Target, a DUF2171 domain-containing protein from a Caldilineaceae bacterium: MDTLDDGHSPSTLMESGILPIADPMVTGVRLQRGMLVLDQDELVVGHVAALVVTHNAHVTTHFLLHEEHQSHYRRCPVELIKAVVAGRIQLRIVREKVQNLPLWHSNE

Starting antibody Fv: VH: QVQLQQSGAELVRAGSSVKMSCKASGYSFKDAIMNWVKQRPGQGLEWIGYIILQYGLTSYNEKFKGKTTLTVDRSSSTAYMQLRSLTSEDAAVYFCARKDHKKRGGKYVISISWGQGTTLTVSS VL: DIQMTQTTSSLSASLGDRVTISCRASQDVEDLLNWYQQKPDGTVKLLIYYADELHSGVPSRFSGSGSGTDYSLTISNLEHEDIATYFCQQRYGPTKTFGGGTKLEIK

Predicted complex (target, then binder):
Amino acid sequence: MDTLDDGHSPSTLMESGILPIADPMVTGVRLQRGMLVLDQDELVVGHVAALVVTHNAHVTTHFLLHEEHQSHYRRCPVELIKAVVAGRIQLRIVREKVQNLPLWHSNE
Amino acid sequence: QVQLQQSGAELVRAGSSVKMSCKASGYSFKDAIMNWVKQRPGQGLEWIGYIILQYGLTSYNEKFKGKTTLTVDRSSSTAYMQLRSLTSEDAAVYFCARKDHKKRGGKYVISISWGQGTTLTVSS
Amino acid sequence: DIQMTQTTSSLSASLGDRVTISCRASQDVEDLLNWYQQKPDGTVKLLIYYADELHSGVPSRFSGSGSGTDYSLTISNLEHEDIATYFCQQRYGPTKTFGGGTKLEIK
């Protein structure tokens, strides 16, 4: 399969991926397509559309966020995950700052 | 603005259960989160938990996990709180508070609307 | 749980005064701090969210400030309708704790 070019490591879109973060709240947690995403203040943002996983190390680096009522996706680095509770993701940023995340385009 | 109507005052015997309601009028619950808050007579506010109305997903103050159950009926836009094994410590006013947001002029604005409160009295 | 302290439980002031109500968190709450007003009849309203954002319809004589662990609500040009109890609440932690409240009376 072809890979996403980040200048060094190729990446693939996956339906799930394991978080590489050493934080006890999130270490080893499997993210999956469809998981609900909340902002830092627990407002509903949207859902996980896909995971971005590096090919050579199977490291999840981002997830694609499908915002409620939007037709586009945004790339969300996994470092912005504050917690994963009962199958839902809480971000470290408020809803307002979510609109600053880069848009994802299908040719990336 | 969303208006919340809470169910009427309750007088309930110690040891039994009560279920109170909070109904939103005139607006979809799609992205809203219903919080519940306890206030003992003449005292401060204590957060009980919330329920994400569209999904029925809950988060509880650990202190209330064995005491309370939060549910929602999406078809009637009504949230419920059940309290079990009532004691005199449960006598209080209970509020619902609906938190949502909307985009206004390119900015996300927070809105929190409070119900009028439901007074619970517990008899021996 | 994050503890929220309002050391002043009761405060008395005159019409037209400027008052400041303090709220201290036991840890950094990253500006996820709300202020509420509870009138004597028991009704509760949001005044300020995210530490300093004025809720829609709230008079501009209310303002919030602070960061980290120390937050304040300021009420300028006190009016009779400002007789109320004021609560802070942090929403940073999993338990969304309130301060103990500050009752404002106008003499």

The site includes an acidic target loop, Asp39 to Val44, along with Glu68 in another loop, strand residues Lys82 and Arg88, and a helix bearing Arg95, Glu96 and Gln99. Binder residues carry H: (heavy) or L: (light), target residues have no prefix, and numbering is sequential along each chain. All structures and outcomes here come from computation, not measurement.

## Round 1: Heavy 31, 55 and 57

The H:p.Asp31Glu + H:p.Tyr55Leu + H:p.Leu57Gly variant is predicted to bind far less strongly than the starting design, our first reference (the best design so far). Leucine cannot keep the H:Tyr55 hydrogen bond to Glu68, and glycine lacks the side chain that H:Leu57 rests against Arg88. Either loss could matter, but the variant has no reliable pose to inspect.

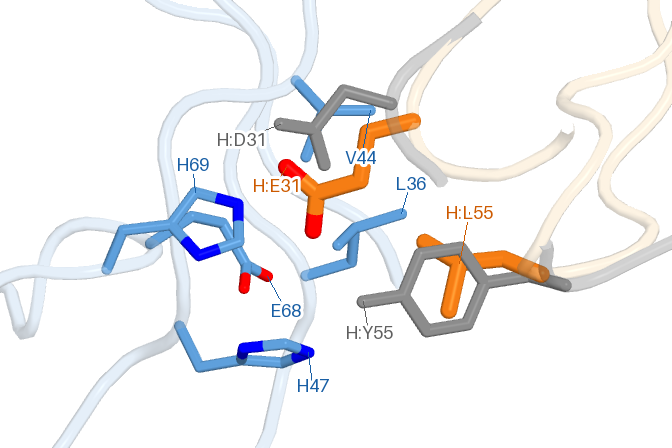
H:p.Tyr55Leu + H:p.Asp31Glu on the earlier pose near Leu36, Val44 and Glu68, with old side chains gray, new ones orange and target residues blue. The close-ups each come from a single predicted structure, whose polar contacts are dashed; only those that persist from model to model count as bonds in the text.

## Round 2: Heavy 57 and 108, light 50

In the model, H:p.Leu57Asp + H:p.Tyr108Phe + L:p.Tyr50Leu seems to hurt binding badly. The replacements remove the hydroxyls of H:Tyr108 and L:Tyr50, which hydrogen-bond to Arg95 and Asp41 respectively. Aspartate might in principle pair with Arg88, but no convincing complex emerges.

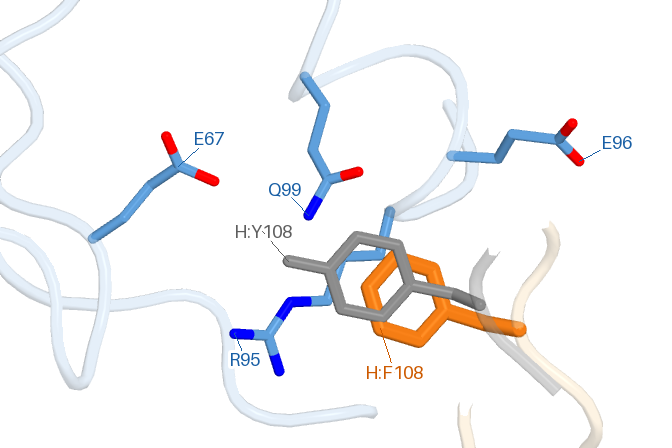
H:p.Tyr108Phe beside Arg95, Glu96 and Gln99.

## Round 3: Heavy 50 and 108, light 30

H:p.Tyr50Leu + H:p.Tyr108Lys + L:p.Glu30Lys yields a binder expected to grip far less firmly than the reference. Aromatic rings that lie against Glu42 and the target helix are lost, while L:Glu30 only grazes Gln40 beforehand. Lysine at H:108 may also repel Arg95, though the new arrangement is uncertain.

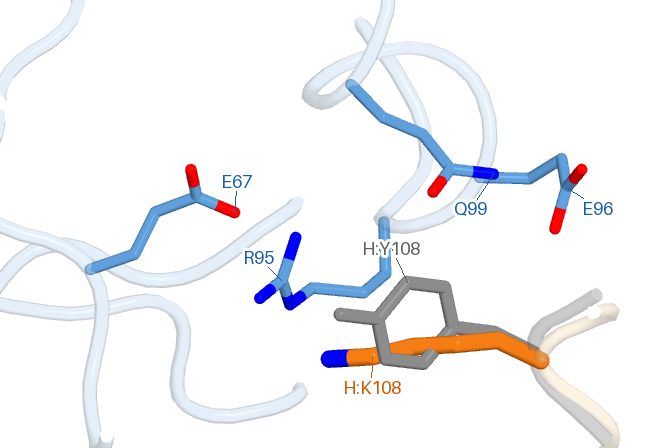
H:p.Tyr108Lys overlaid on the earlier pose near Arg95 and Glu96.

## Round 4: Heavy 33 and 55, light 96

The H:p.Ile33Lys + H:p.Tyr55Lys + L:p.Lys96Asn variant is predicted to bind much more weakly than the reference. In the reference, Glu42 packs against H:Ile33 and forms a salt bridge with L:Lys96, while Glu68 bonds to H:Tyr55. The variant cannot be placed reliably, suggesting that new lysines near an acidic surface do not make up for specific partners.

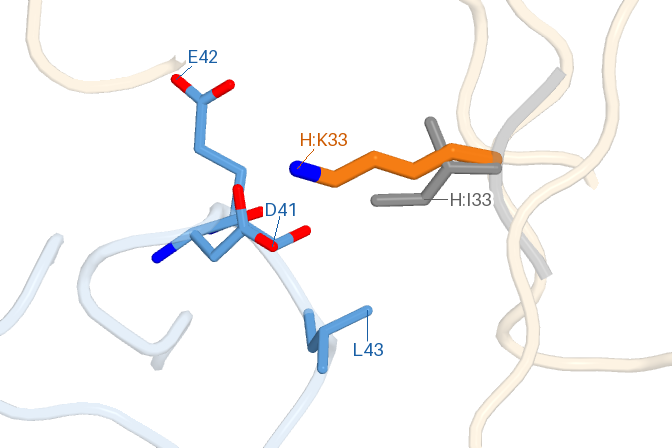
H:p.Ile33Lys overlaid on the earlier pose near Asp41, Glu42 and Leu43.

## Round 5: Light 92

L:p.Tyr92Gln seems not to matter for predicted binding, and is not kept. Packing against Lys82 disappears, as does the salt bridge from H:Lys99 to Asp41, but the backbone hydrogen bond to Lys82 survives. The ring therefore looks dispensable.

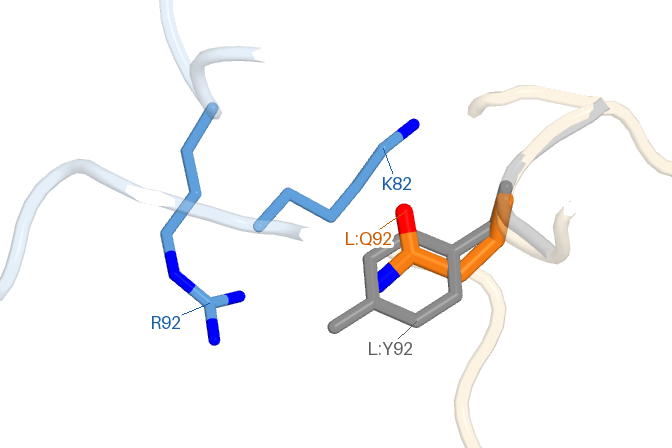
L:p.Tyr92Gln near target Lys82 and Arg92, with the old binder overlaid on the new pose.

## Round 6: Heavy 50

H:p.Tyr50Lys yields a far weaker computed grip than the reference. The tyrosine lies against Glu42, whereas the lysine variant finds no trustworthy pose. This lone replacement suggests that the ring's broad, rigid surface is worth more here than a complementary charge.

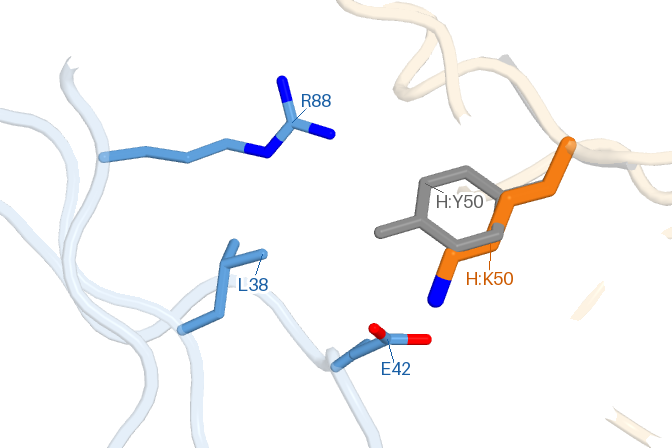
H:p.Tyr50Lys overlaid on the earlier pose near Leu38, Glu42 and Arg88.

## Round 7: Heavy 58

The H:p.Thr58Gln variant is predicted to bind about as strongly as the reference, which stays. Both residues hydrogen-bond to Arg88 through the backbone, which probably explains the tolerance. A new salt bridge between L:Arg91 and Glu42 brings no evident benefit.

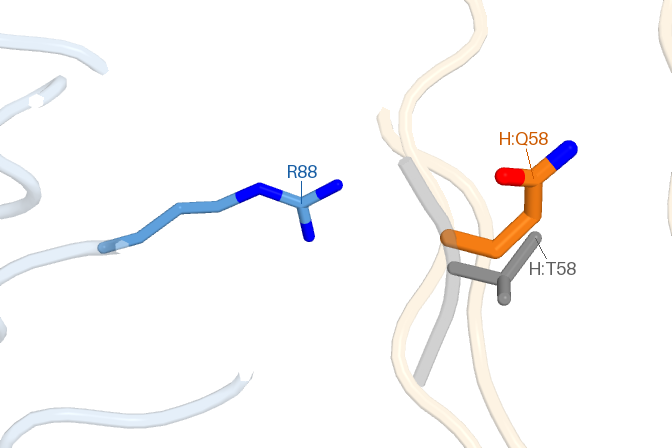
H:p.Thr58Gln beside Arg88.

## Round 8: Heavy 55 and 99, light 50

H:p.Tyr55Phe + H:p.Lys99Arg + L:p.Tyr50Val seems to hurt modelled binding severely. Arginine retains the charge that H:Lys99 offers Asp41, but the other replacements remove side chains' ability to hydrogen-bond to Glu68 and Asp41. The tyrosine losses are the likelier cause, although no dependable structure confirms it.

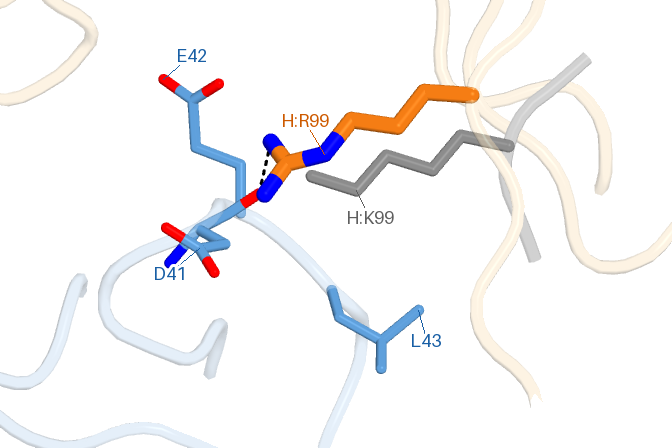
H:p.Lys99Arg beside Asp41, Glu42 and Leu43.

## Round 9: Heavy 31

H:p.Asp31His yields a binder predicted to grip more firmly, and it becomes the reference. Aspartate has no steady target contact, whereas histidine packs against Val44 and Glu68. Elsewhere, H:Lys103 gains a hydrogen bond to Gln99. The replacement plausibly adds contact surface while removing a negative charge near Glu68.

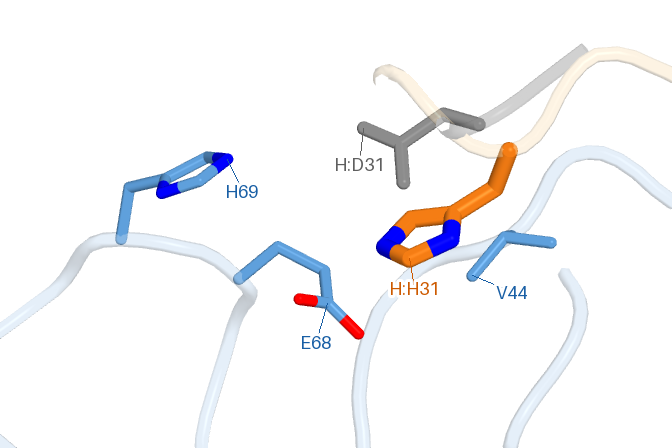
H:p.Asp31His beside Val44, Glu68 and His69.

## Round 10: Heavy 101 and 108, light 91

The H:p.His101Leu + H:p.Tyr108Phe + L:p.Arg91Ile variant is expected to bind far less strongly than the reference. Beforehand, H:His101 touches Leu43, H:Tyr108 bonds to Arg95, and L:Arg91 forms a salt bridge with Asp41. Nonpolar side chains presumably leave those charged partners unsatisfied, but the pose is unresolved.

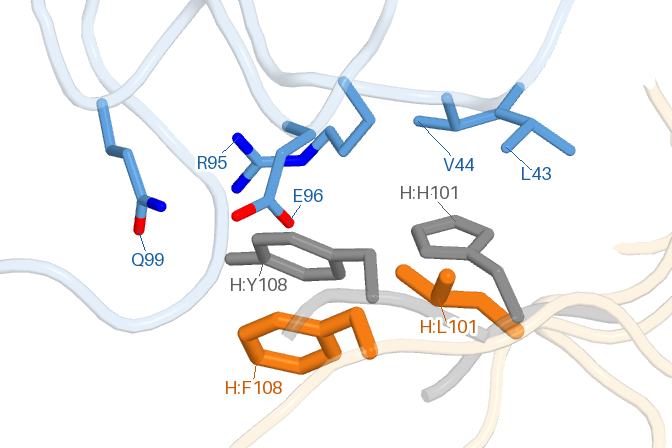
H:p.Tyr108Phe + H:p.His101Leu overlaid on the earlier pose near Leu43, Arg95 and Glu96.

## Round 11: Heavy 112

H:p.Ile112Glu seems to help predicted binding, and joins the reference. Neither residue steadily touches the target. Elsewhere, H:Ile33 gains packing with Leu43 and H:His101 with Arg95, while H:Ile110 leaves Leu43 and H:Lys99 loses its hydrogen bond to the Asp41 backbone. CDR-H3 may settle differently, but the contacts do not clearly explain the gain.

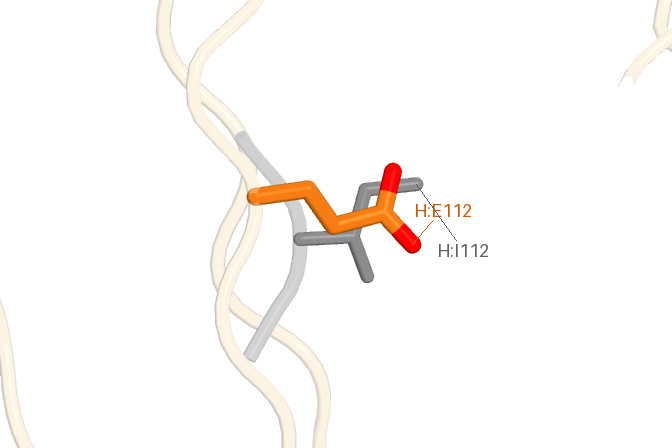
H:p.Ile112Glu, with no target residue near enough to draw.

## Round 12: Heavy 106 and 108, light 32

H:p.Gly106Asp + H:p.Tyr108Phe + L:p.Leu32Ile yields a much weaker modelled grip than the reference. H:Phe108 keeps the backbone bond to Glu96, but loses packing against it and the hydrogen bond to Arg95. H:Asp106 makes a backbone bond to Gln99, and L:Ile32 still meets Gln40. The missing hydroxyl is a plausible cause, as is the added negative charge near Glu96.

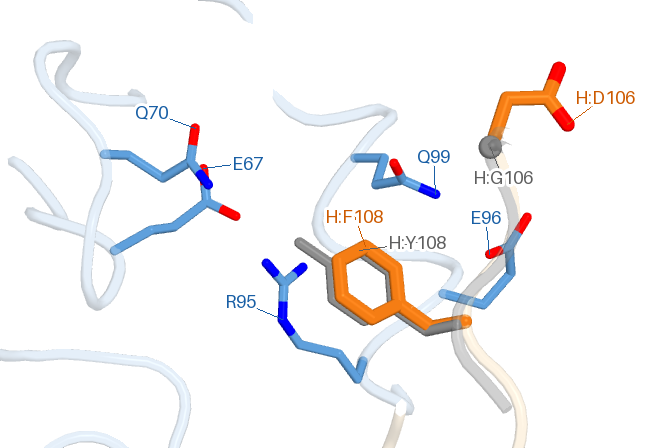
H:p.Tyr108Phe + H:p.Gly106Asp beside Arg95, Glu96 and Gln99.

## Round 13: Heavy 57 and 107, light 92

The H:p.Leu57Gln + H:p.Lys107Asn + L:p.Tyr92His variant is predicted to bind less strongly than the reference. H:Gln57 adds a hydrogen bond to Arg88, H:Asn107 still touches Glu96, and L:His92 keeps only the backbone bond to Lys82. Losing a positive charge beside Glu96, or stripping water from glutamine, may outweigh the new bond.

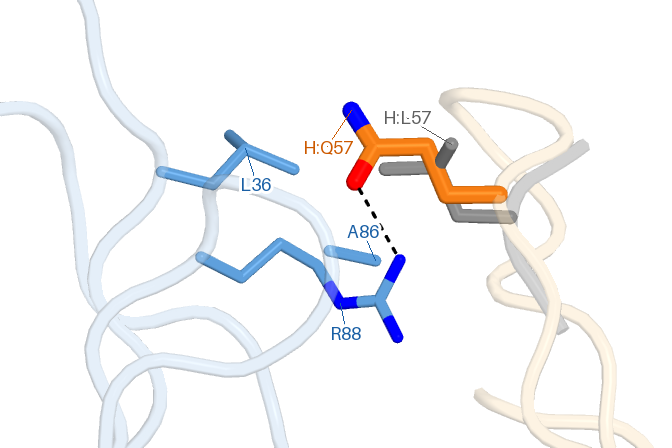
H:p.Leu57Gln beside Leu36, Ala86 and Arg88.

## Round 14: Heavy 99 and 102, light 92

H:p.Lys99Arg + H:p.Lys102Thr + L:p.Tyr92Ser seems to help computed binding, and all three enter the reference. H:Arg99 preserves the Asp41 salt bridge and Leu43 packing, while H:102 has no steady contact either way. L:Ser92 gives up packing against Lys82 but keeps the backbone bond.

Meanwhile, L:Glu30 gains a salt bridge with Lys82, and L:Arg91 a hydrogen bond to the Asp41 backbone. The small serine may make room for the Lys82 pairing, though no single replacement can take the credit.

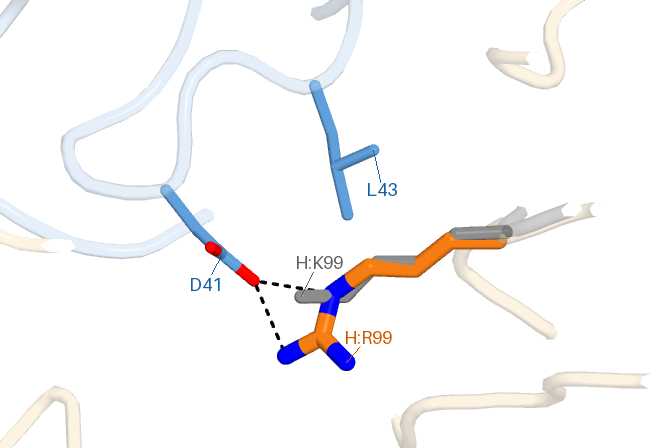
H:p.Lys99Arg beside Asp41 and Leu43.

## Round 15: Heavy 103

H:p.Lys103Gln yields a binder expected to grip about as firmly as the reference, and is not kept. The hydrogen bond to Gln99 fades to a glancing contact, so that bond probably contributes little.

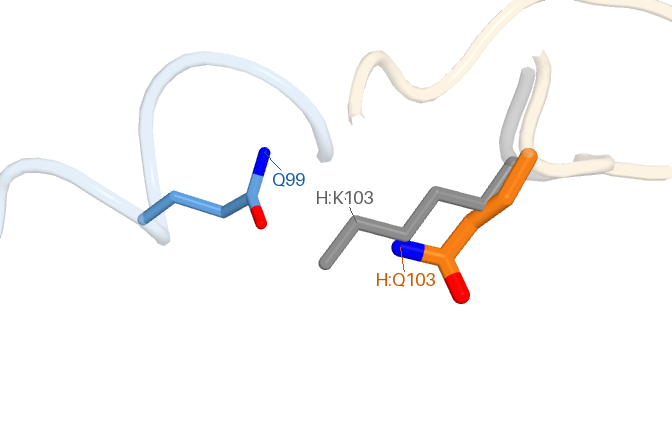
H:p.Lys103Gln beside Gln99.

## Round 16: Heavy 106, light 32 and 92

The H:p.Gly106Lys + L:p.Leu32Thr + L:p.Ser92His variant is predicted to bind less strongly than the reference. H:Lys106 keeps the backbone bond to Gln99, L:Thr32 trades packing for a hydrogen bond to Gln40, and L:His92 adds one to Lys82. However, L:Glu30 loses its Lys82 salt bridge and H:Lys107 its Glu96 contact, which may cost more than the new bonds return.

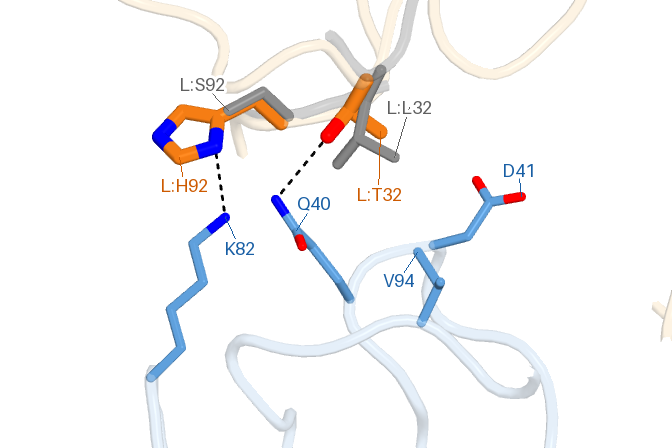
L:p.Ser92His + L:p.Leu32Thr beside Gln40, Asp41 and Lys82.

## The resulting design

The best design is that of round 14, with far better predicted binding than the start. It carries H:p.Asp31His + H:p.Lys99Arg + H:p.Lys102Thr + H:p.Ile112Glu + L:p.Tyr92Ser.

Final sequence: VH: QVQLQQSGAELVRAGSSVKMSCKASGYSFKHAIMNWVKQRPGQGLEWIGYIILQYGLTSYNEKFKGKTTLTVDRSSSTAYMQLRSLTSEDAAVYFCARRDHTKRGGKYVISESWGQGTTLTVSS VL: DIQMTQTTSSLSASLGDRVTISCRASQDVEDLLNWYQQKPDGTVKLLIYYADELHSGVPSRFSGSGSGTDYSLTISNLEHEDIATYFCQQRSGPTKTFGGGTKLEIK

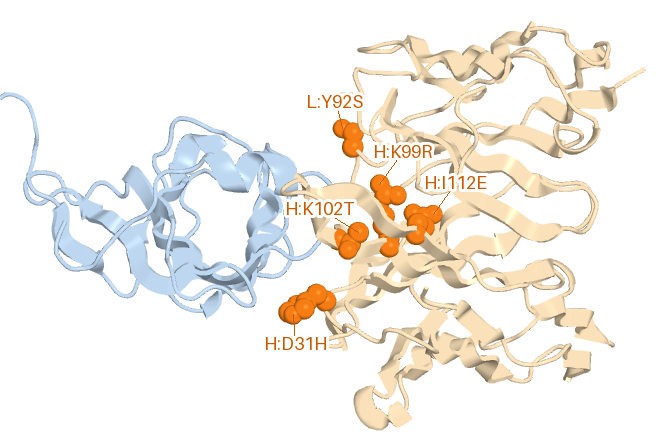
The final complex, with the target pale blue, the binder pale orange and side chains that differ from the start as orange spheres.

Around the acidic loop, the predictions favor positive charges combined with tyrosines: H:Arg99, L:Arg91 and L:Tyr50 for Asp41, and L:Lys96 and H:Tyr50 for Glu42. Glu68 is met by H:His31 and H:Tyr55, and the helix by the ring and hydroxyl of H:Tyr108. Every variant replacing one of these tyrosines fares far worse, although only H:Tyr50 is tested alone.

Histidine at H:31 and glutamate at H:112 each improve predicted binding on their own, the latter apparently indirectly. With less certainty, the predictions favor leucine at H:57 against Arg88, glycine at H:106, and a small residue at L:92, with L:Glu30 pairing with Lys82. H:58 and H:103 tolerate glutamine. The predictions argue against trading aromatic packing for charge alone, or giving up a salt bridge and packing for extra hydrogen bonds.